Mutational Analysis of an Antibody Fv Designed Against a Dehydrogenase

The target was a dehydrogenase with the sequence: MSDMDILAIASLSPNEREAKMGQLFQQLMPLSESEQVAALHNLIKEMAEKANDEQYKNLCLTNLKLAAALPDEELKRFLAVRMKASGELPKNLAERDLNLMQESLGEVDAQIRDKITRNMQ

The starting Fv, numbered sequentially along its heavy (H:) and light (L:) chains, was: VH: EVQLVQSGAEVKKPGESLRISCKGSGYTFTDSDIEWVRQMPGKGLEWMGDIDPGDSFITYSPSFQGHVTISADKSISTAYLQWSSLKASDTAMYYCARSRSILLPPADYWGQGTLVTVSS VL: DIVMTQTPLSLPVTPGEPASISCKSSQSLEKGVFRPVSLTWYLQKPGQSPQLLIYWVSKRASGVPDRFSGSGSGTDFTLKISRVEAEDVGVYYCQNEKNLIITFGQGTKLEIK

This is the structural model for those sequences.
């Protein structure tokens, strides 16, 4: 997890970015909830402080696509962890994260958007 | 127990400077923002701005930008509201409040208020 | 940017009767599926600091009796008290946050008549 440069990943081609972020997903999933929140908090904080909007949206679009591939129950758990990690950020960084996540949701395929939306409670 | 304790009442003259304080305890001070809210005598609440003590990020209300300075000293868990030159129209009660992420309950703890009176 | 308009500004109520306070925003407060609507209600009792009652439109803060309820969407929001008690006297404020800017309504003074 900490060995990956999230900004470098944001600059990869879509296919390479998807592969690298898929590896991060696989490393994340076996962690406890508290460990998942801590890992995501650190990644999102770095994105929110350092990424430009294009890099940020690239990461969000890829994340939404990968998350939508999860079964519904796993997606609900991931979304809960993802939102908790964002909510523990400083207010201005959480605002940026939530705005760009929402914009990205409007740009994904309808199937992905529908899957994410129905698993948000 | 979360507490926000504000400095005592002030009686000042126009043109004088003033700094009032809000000390947080019972929580990790840098995990939350501190908001400042003005209430003029007999009037409603007006948001002045807030500060993240962790990185010193400040947001001012457009109505108060340039008229006050918000700051914090995280080493003593204290936020400040400051005027370089008070006016009679600054007479009001000033509250601080703890503000957390938009995904947590907002402004859940408030200080007791600091009355500032500015008169000739 | 956003103006929060409360009605009524003064609300005399007989104890035991219901009360309803309207808060209307100049723009929709809906922000999408990832963002709760940042519509909050506070009560300031006489001589006291404000206290949180309701957040995210309808969530009661800890310790707030269930006779208080919040509802609404878009631009129109309502705080209801099912049976007013003497301890409910004070000024009720709605509040919104958008783009890190916080705006209060003018306040509604609830009084026992």
């Amino acid at each position: 997890m900490s060995d990956m440069d999230i900004l470098a990943i944001a600059s990869l081609s879509p296919n390479e970015r998807e592969a690298k972020m898929g590896q991060l997903f696989q490393q994340l999933m076996p962690l406890s909830e508290s460990e998942q929140v801590a890992a995501l908090h650190n990644l999102i904080k770095e994105m929110a402080e350092k990424a430009n909007d294009e890099q940020y949206k690239n990461l969000c679009l890829t994340n939404l696509k990968l998350a939508a591939a999860l079964p519904d129950e796993e997606l609900k758990r991931f979304l809960a962890v993802r939102m908790k990690a964002s909510g523990e950020l400083p207010k201005n960084l959480a605002e940026r994260d939530l705005n760009l996540m929402q914009e990205s949701l409007g740009e994904v395929d309808a199937q992905i958007r529908d899957k994410i939306t129905r698993n948000m409670q | 127990e979360v507490q926000l304790v504000q400095s005592g009442a002030e009686v000042k003259k126009p043109g004088e400077s003033l700094r009032i304080s809000c000390k947080g305890s019972g929580y990790t001070f840098t995990d939350s923002d501190i908001e400042w809210v003005r209430q003029m005598p007999g009037k409603g609440l007006e948001w002045m701005g807030d500060i993240d003590p962790g990185d010193s990020f400040i947001t001012y209300s457009p109505s108060f930008q340039g008229h006050v300075t918000i700051s914090a000293d995280k080493s003593i868990s204290t936020a400040y509201l400051q005027w370089s030159s008070l006016k009679a129209s600054d007479t009001a009660m000033y509250y601080c409040a703890r503000s957390r992420s938009i995904l947590l309950p907002p402004a859940d703890y408030w200080g007791q208020g600091t009355l500032v009176t500015v008169s000739s | 940017d956003i103006v929060m308009t409360q009605t009524p500004l003064s609300l005399p109520v007989t104890p035991g009767e219901p009360a309803s306070i309207s808060c209307k925003s100049s723009q929709s407060l809906e922000k999408g599926v990832f963002r709760p609507v940042s519509l909050t209600w506070y009560l300031q009792k006489p001589g006291q600091s404000p206290q949180l009652l309701i957040y995210w439109v309808s969530k009661r803060a800890s310790g707030v009796p269930d006779r208080f309820s919040g509802s609404g969407s878009g631009t129109d929001f309502t705080l209801k008290i099912s049976r007013v008690e003497a301890e409910d006297v004070g000024v009720y404020y709605c509040q919104n946050e958008k783009n890190l800017i916080i705006t209060f309504g003018q306040g509604t003074k609830l009084e026992i008549k």

All structures and effects on binding were predicted by computation, and none was measured experimentally.

(1) The mutation L:L100Y replaced a CDR-L3 leucine that lay against Lys91, Asn92 and Glu95 of the target, whose residues carry no prefix here. Predicted target binding was enhanced, and this mutant succeeded the starting design as the reference, the best design so far. L:Tyr100 retained contact with Lys91 and Glu95, and its ring may have offered a broader surface to their long side chains. Elsewhere, H:Leu104 settled against Lys84, Gly87 and Glu88, while H:Phe57 left Asn92 and H:Ser101 lost its hydrogen bond to the Gly87 backbone.

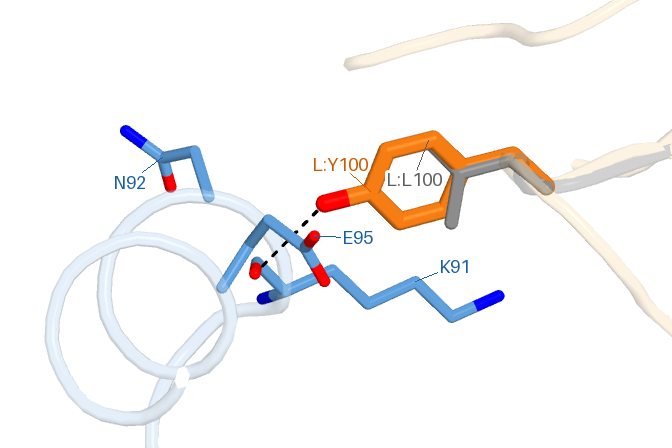
L:L100Y beside Lys91, Asn92 and Glu95, with the old binder superposed on the new pose, the old side chain gray, the new one orange and target residues blue. The close-ups each come from a single predicted structure, whose polar contacts are dashed; some don't hold up in repeat predictions, and the text doesn't count them.

(2) H:D50I exchanged a CDR-H2 aspartate for a hydrophobic residue. The aspartate had formed a salt bridge with Lys91 in the starting design but only grazed it in the reference. The binder was now predicted to engage the target less readily, and the mutation was discarded. H:Ile50 made no lasting target contact, H:Ser101 withdrew from Gly87, and H:Leu104 from Lys84 and Glu88. A negative charge near Lys91 was probably useful even without close pairing.

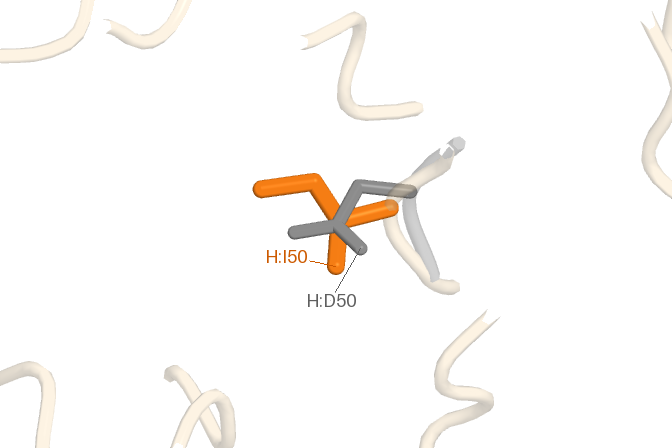
H:D50I, with the old binder superposed on the new pose and no target residue near enough to be drawn.

(3) L:G32L added a side chain in CDR-L1, where glycine had made only marginal contact with Gln102. Carrying this mutation, the binder was greatly improved in predicted binding and became the reference. L:Leu32 rested against Gln102, and may have both covered more surface and restrained the loop. In the heavy chain, H:Ser99 gained a hydrogen bond to Lys91 and H:Ser101 recovered its bond to the Gly87 backbone, although the salt bridge from H:Asp33 to Lys91 gave way to simple packing and H:Leu103 left Leu98.

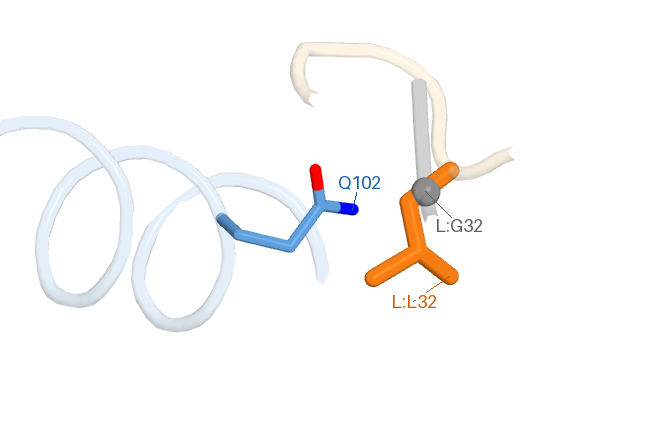
L:G32L shown with target residue Gln102.

(4) L:V33L lengthened the adjacent valine, which touched Leu105, Thr117 and Met120. Predicted affinity for this variant fell sharply, so valine was retained. L:Leu33 reached the same residues, but the backbone of L:Phe34 lost its hydrogen bond to Gln102, and new heavy-chain contacts with Lys91 and Asn92 did not compensate. The longer side chain may have displaced the loop from a surface that valine already fitted closely.

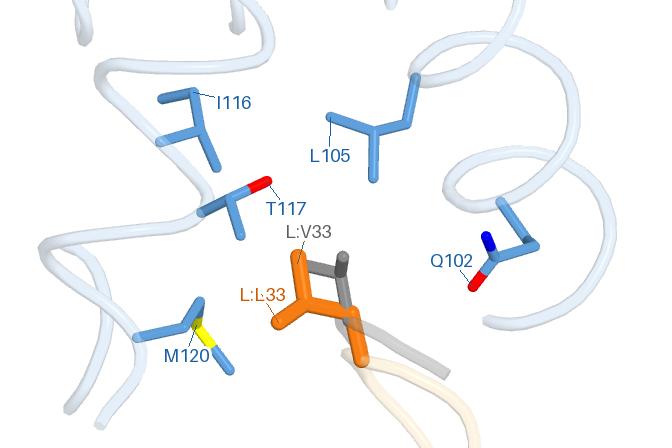
L:V33L among target residues Gln102, Leu105, Ile116, Thr117 and Met120.

(5) H:S101Q altered the CDR-H3 serine that was hydrogen-bonded to the Gly87 backbone. The variant behaved in the model as a severely compromised binder and was set aside. H:Gln101 lay against Gly87 and Lys91 and bonded to the Lys91 backbone. However, H:Asp33 no longer packed against that lysine, H:Ser99 lost its hydrogen bond to it, and H:Leu104 left Gly87. Glutamine apparently made its contacts at the expense of its neighbours, suggesting that space here was limited.

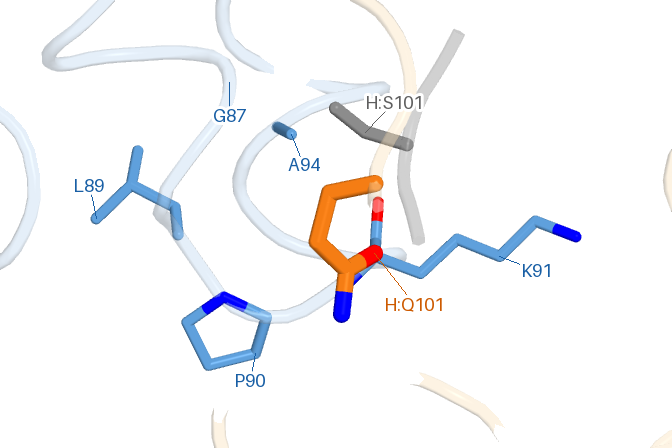
H:S101Q with target residues Gly87, Leu89, Pro90, Lys91 and Ala94.

(6) H:S101E placed a carboxylate at the same position, again removing the serine that bonded to Gly87. Predicted target binding was greatly diminished in this mutant, and serine was kept. The complex could not be modelled reliably, so no new contacts could be assigned. Since neutral glutamine had also fared badly, side-chain length was a more plausible common cause than charge.

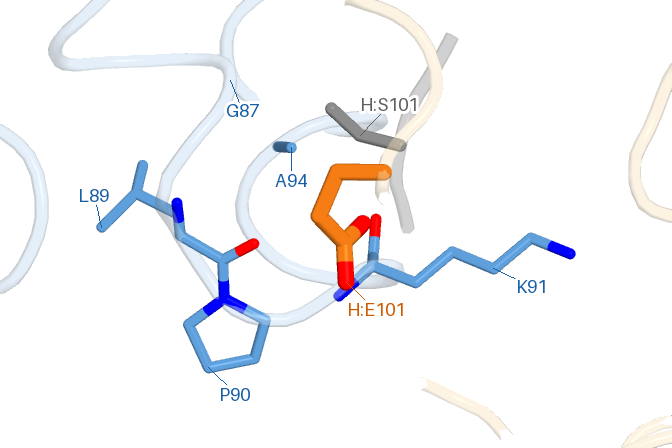
H:S101E with target residues Gly87, Leu89, Pro90, Lys91 and Ala94.

(7) L:F34Y added a hydroxyl to the CDR-L1 phenylalanine, which sat among Met83, Met101, Gln102, Leu105, Ile116 and Met120 and bonded to Gln102 through its backbone. So modified, the binder was expected to bind far less readily, and the reference stood. No dependable binding arrangement emerged. The largely hydrophobic surroundings of the original ring suggested that a hydroxyl would be costly to bury there, although this remained an inference.

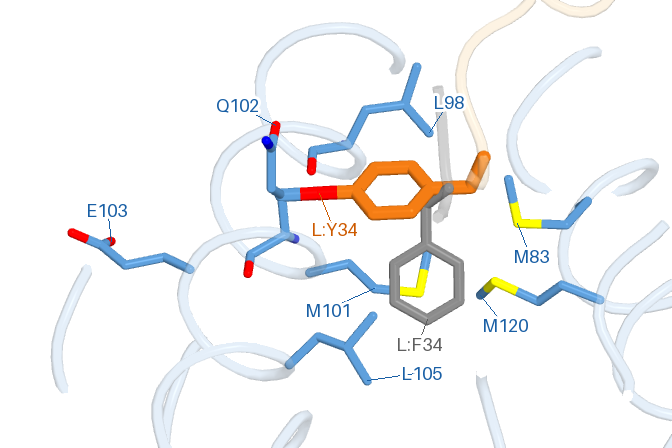
L:F34Y with target residues including Met83, Met101, Gln102, Leu105 and Met120.

(8) H:S99G removed a CDR-H3 side chain that was hydrogen-bonded to Lys91. Relative to the reference, the binder carrying it was essentially unchanged in predicted binding, and the mutation was not adopted. H:Gly99 had no persistent target contact. H:Ser101 exchanged its hydrogen bond to Gly87 for packing, while H:Leu103 reached Leu98 and H:Leu104 reached Lys84. Either the bond from H:Ser99 contributed little, or the added packing offset its loss.

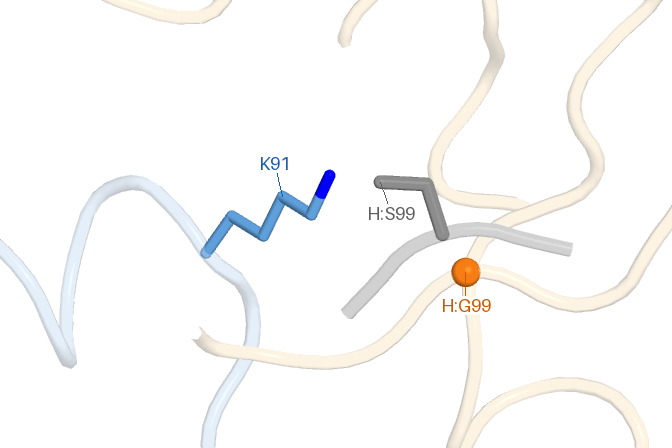
H:S99G shown with target residue Lys91.

(9) L:F34W introduced a larger ring in place of the phenylalanine enclosed by Met83, Met101, Gln102, Leu105, Ile116 and Met120. Predicted affinity went down, and phenylalanine was retained. L:Trp34 touched all these residues, extended to Leu64 and Leu79, and formed a hydrogen bond to the Met101 backbone, but the backbone bond to Gln102 was absent. Wider contact therefore did not ensure a better fit. Together with the tyrosine mutant, this suggested a pocket that tolerated added bulk or polarity poorly.

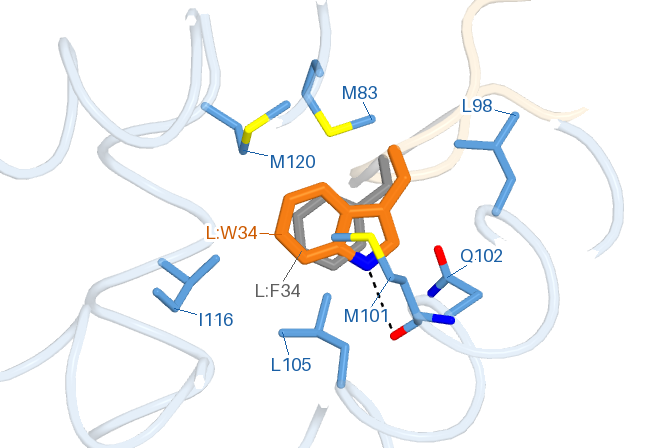
L:F34W among target residues Met83, Leu98, Met101, Gln102, Leu105, Ile116 and Met120.

(10) H:D52Y substituted an aromatic residue for a CDR-H2 aspartate that only brushed Asn92. The variant behaved computationally as an improved binder and became the reference, with L:L100Y and L:G32L still in place. H:Tyr52 lay against Pro90 in a target loop, a favourable type of pairing between an aromatic face and a proline ring that plausibly contributed to the gain. In addition, H:Glu35 formed a salt bridge with Lys91, H:Phe57 returned to Asn92, and H:Ser101 traded its hydrogen bond to Gly87 for packing.

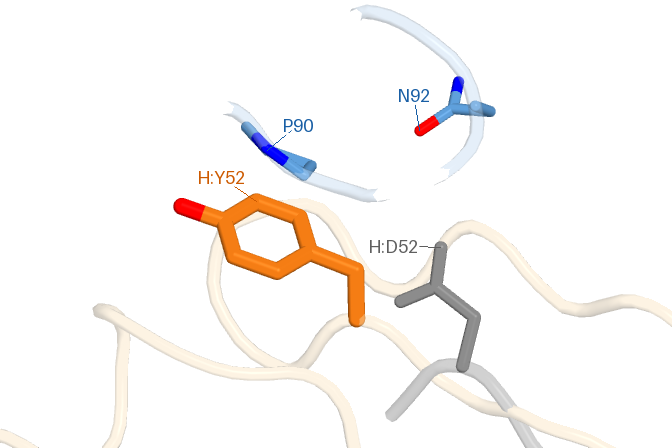
H:D52Y beside target residues Pro90 and Asn92.

(11) H:F57Y added a hydroxyl to the CDR-H2 phenylalanine resting on Asn92. Predicted target binding was approximately preserved in the mutant, and the reference was not replaced. H:Tyr57 kept the contact with Asn92, although H:Asp50 lost its salt bridge to Lys91. The ring common to both residues seemed to supply what the position needed, with no evident role for the hydroxyl.

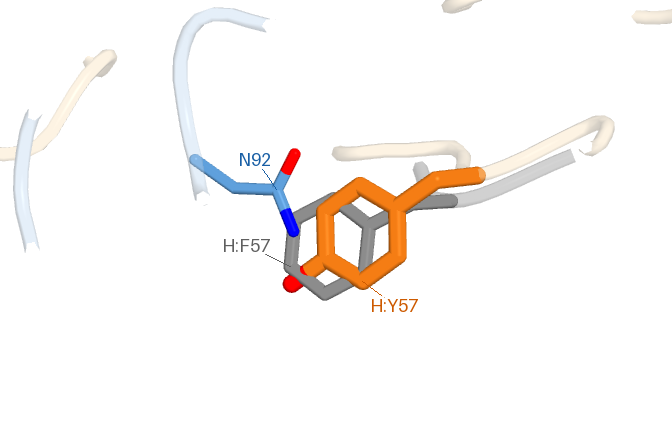
H:F57Y shown with target residue Asn92.

(12) H:F57S replaced the same ring, which touched Asn92, with a small polar side chain. The binder was now predicted to bind much less readily, so phenylalanine stayed. H:Ser57 had no stable contact with the target, H:Ser101 left Gly87, and H:Leu104 left Glu88. New interactions of H:Tyr52 with Asn92 and of H:Asp33 with Lys91 did not make up the difference. Given the tolerance of tyrosine, a large ring here probably helped to seat the heavy chain.

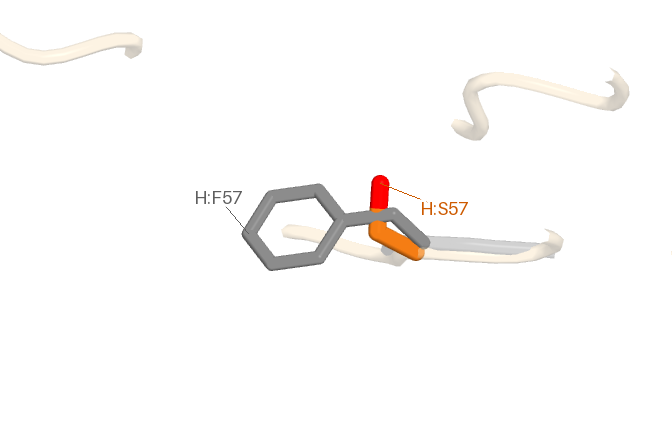
H:F57S, with the old binder superposed on the new pose and no target residue near enough to be drawn.

(13) L:R35T shortened a CDR-L1 arginine that formed a salt bridge with Glu95, lay along Leu98 and hydrogen-bonded to Asn99. With this mutation, the binder was impaired in predicted binding relative to the reference, and arginine was kept. L:Thr35 preserved only the contact with Leu98. The decline most likely reflected the loss of the polar interactions, for which threonine lacked the charge and the reach.

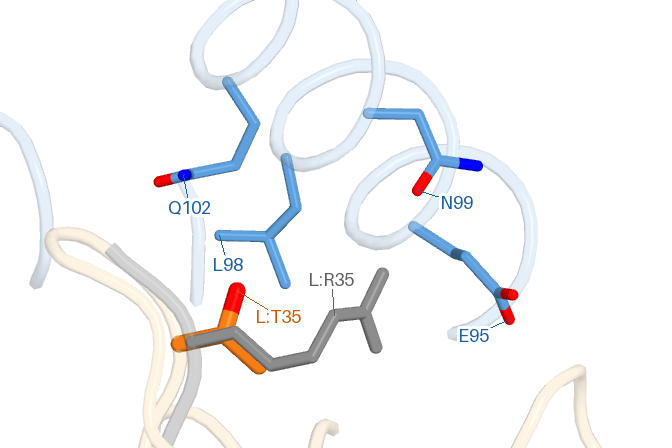
L:R35T with target residues Glu95, Leu98, Asn99 and Gln102.

(14) L:Y100F removed the hydroxyl from the tyrosine introduced earlier, which now touched Lys91, Asn92 and Glu95. Predicted affinity stayed about the same, and tyrosine remained in the reference. L:Phe100 lay against the same residues. The earlier advantage over leucine was thus probably due to the aromatic ring, with the hydroxyl being dispensable.

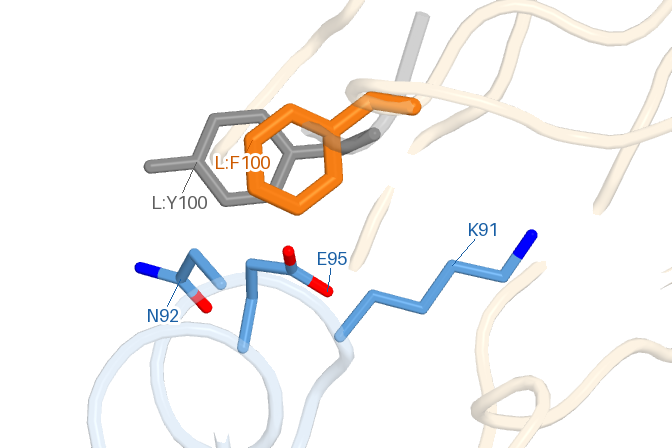
L:Y100F beside target residues Lys91, Asn92 and Glu95.

(15) L:R35F put a large nonpolar residue in place of the arginine that engaged Glu95, Leu98 and Asn99. The variant was modelled as a strongly compromised binder and was rejected. L:Phe35 packed against Leu98, Asn99 and Gln102 but, like threonine, formed neither the salt bridge nor the hydrogen bond. Bulk apparently could not replace polar complementarity on this helix. The contacts did not explain why phenylalanine fared worse than threonine.

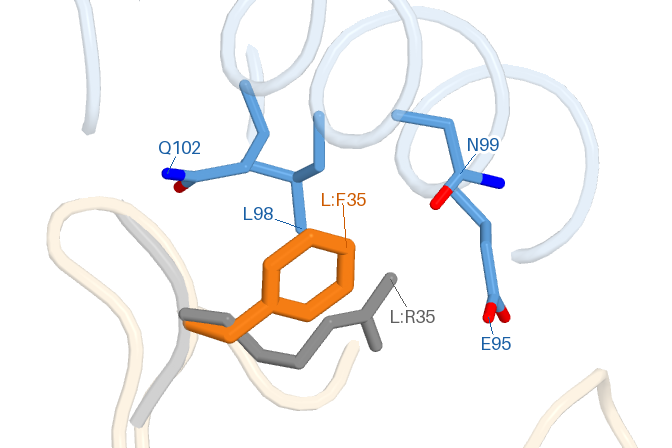
L:R35F with target residues Glu95, Leu98, Asn99 and Gln102.

(16) L:E97K reversed the charge of a CDR-L3 glutamate that formed a salt bridge with Lys91 in the reference. Predicted target binding was greatly diminished, and the mutant was discarded. L:Lys97 made only glancing contact with Lys91. The likely cause was the replacement of an attractive ion pair by repulsion between positive charges.

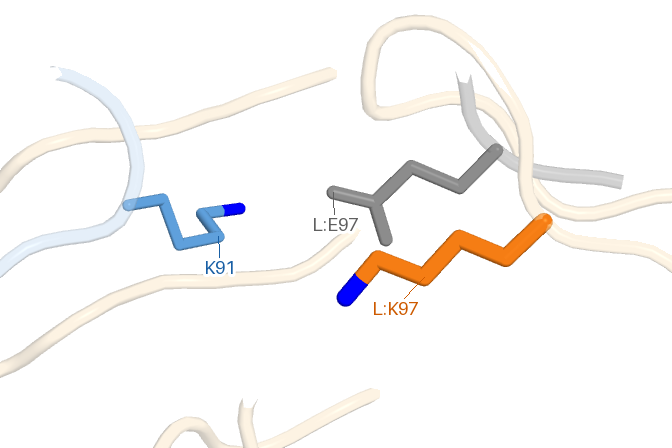
L:E97K shown with target residue Lys91.

The best design overall was L:L100Y + L:G32L + H:D52Y, which had a confidently modelled interface and was predicted to bind far better than the starting Fv. Its sequence was: VH: EVQLVQSGAEVKKPGESLRISCKGSGYTFTDSDIEWVRQMPGKGLEWMGDIYPGDSFITYSPSFQGHVTISADKSISTAYLQWSSLKASDTAMYYCARSRSILLPPADYWGQGTLVTVSS VL: DIVMTQTPLSLPVTPGEPASISCKSSQSLEKLVFRPVSLTWYLQKPGQSPQLLIYWVSKRASGVPDRFSGSGSGTDFTLKISRVEAEDVGVYYCQNEKNYIITFGQGTKLEIK

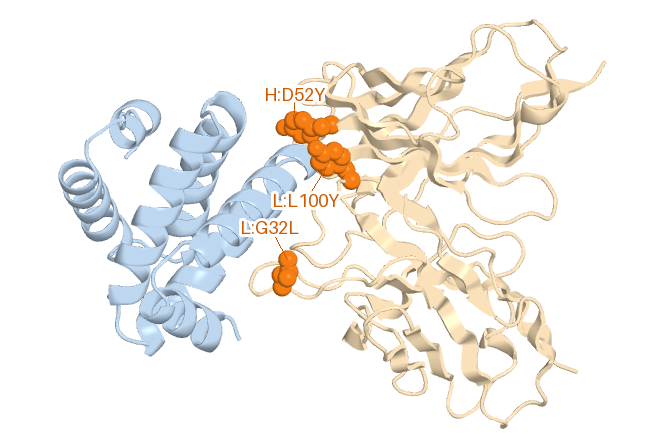
The whole final complex, with the target pale blue, the binder pale orange and the side chains of L:L100Y + L:G32L + H:D52Y as orange spheres.

Taken together, the predictions favoured a binder that matched a hydrophobic pocket and a charged site on the target. The pocket lined by Met83, Met101, Leu105, Ile116 and Met120 was best served by L:Phe34, flanked by the compact L:Val33 and by L:Leu32 against Gln102. Nearby, the long, positively charged L:Arg35 complemented Glu95 and Asn99. At the charged site, Lys91 called for acidic partners, supplied in the final model by H:Glu35, H:Asp50 and L:Glu97, with H:Asp33 bonding to its backbone. Of these, only H:Asp50 and L:Glu97 were tested by mutation.

Around that lysine, the predictions favoured aromatic rings: H:Tyr52 against Pro90, and either phenylalanine or tyrosine at H:57 and L:100. Beside Gly87 they favoured the small H:Ser101, while the unmutated H:Leu103 and H:Leu104 covered the adjoining helix surface and the hydroxyl of H:Ser99 appeared optional. They argued against enlarging L:Val33 or H:Ser101, adding bulk or polarity to L:Phe34, removing the ring of H:Phe57 or the charge of L:Arg35, and replacing the acidic partners of Lys91 with hydrophobic or basic residues.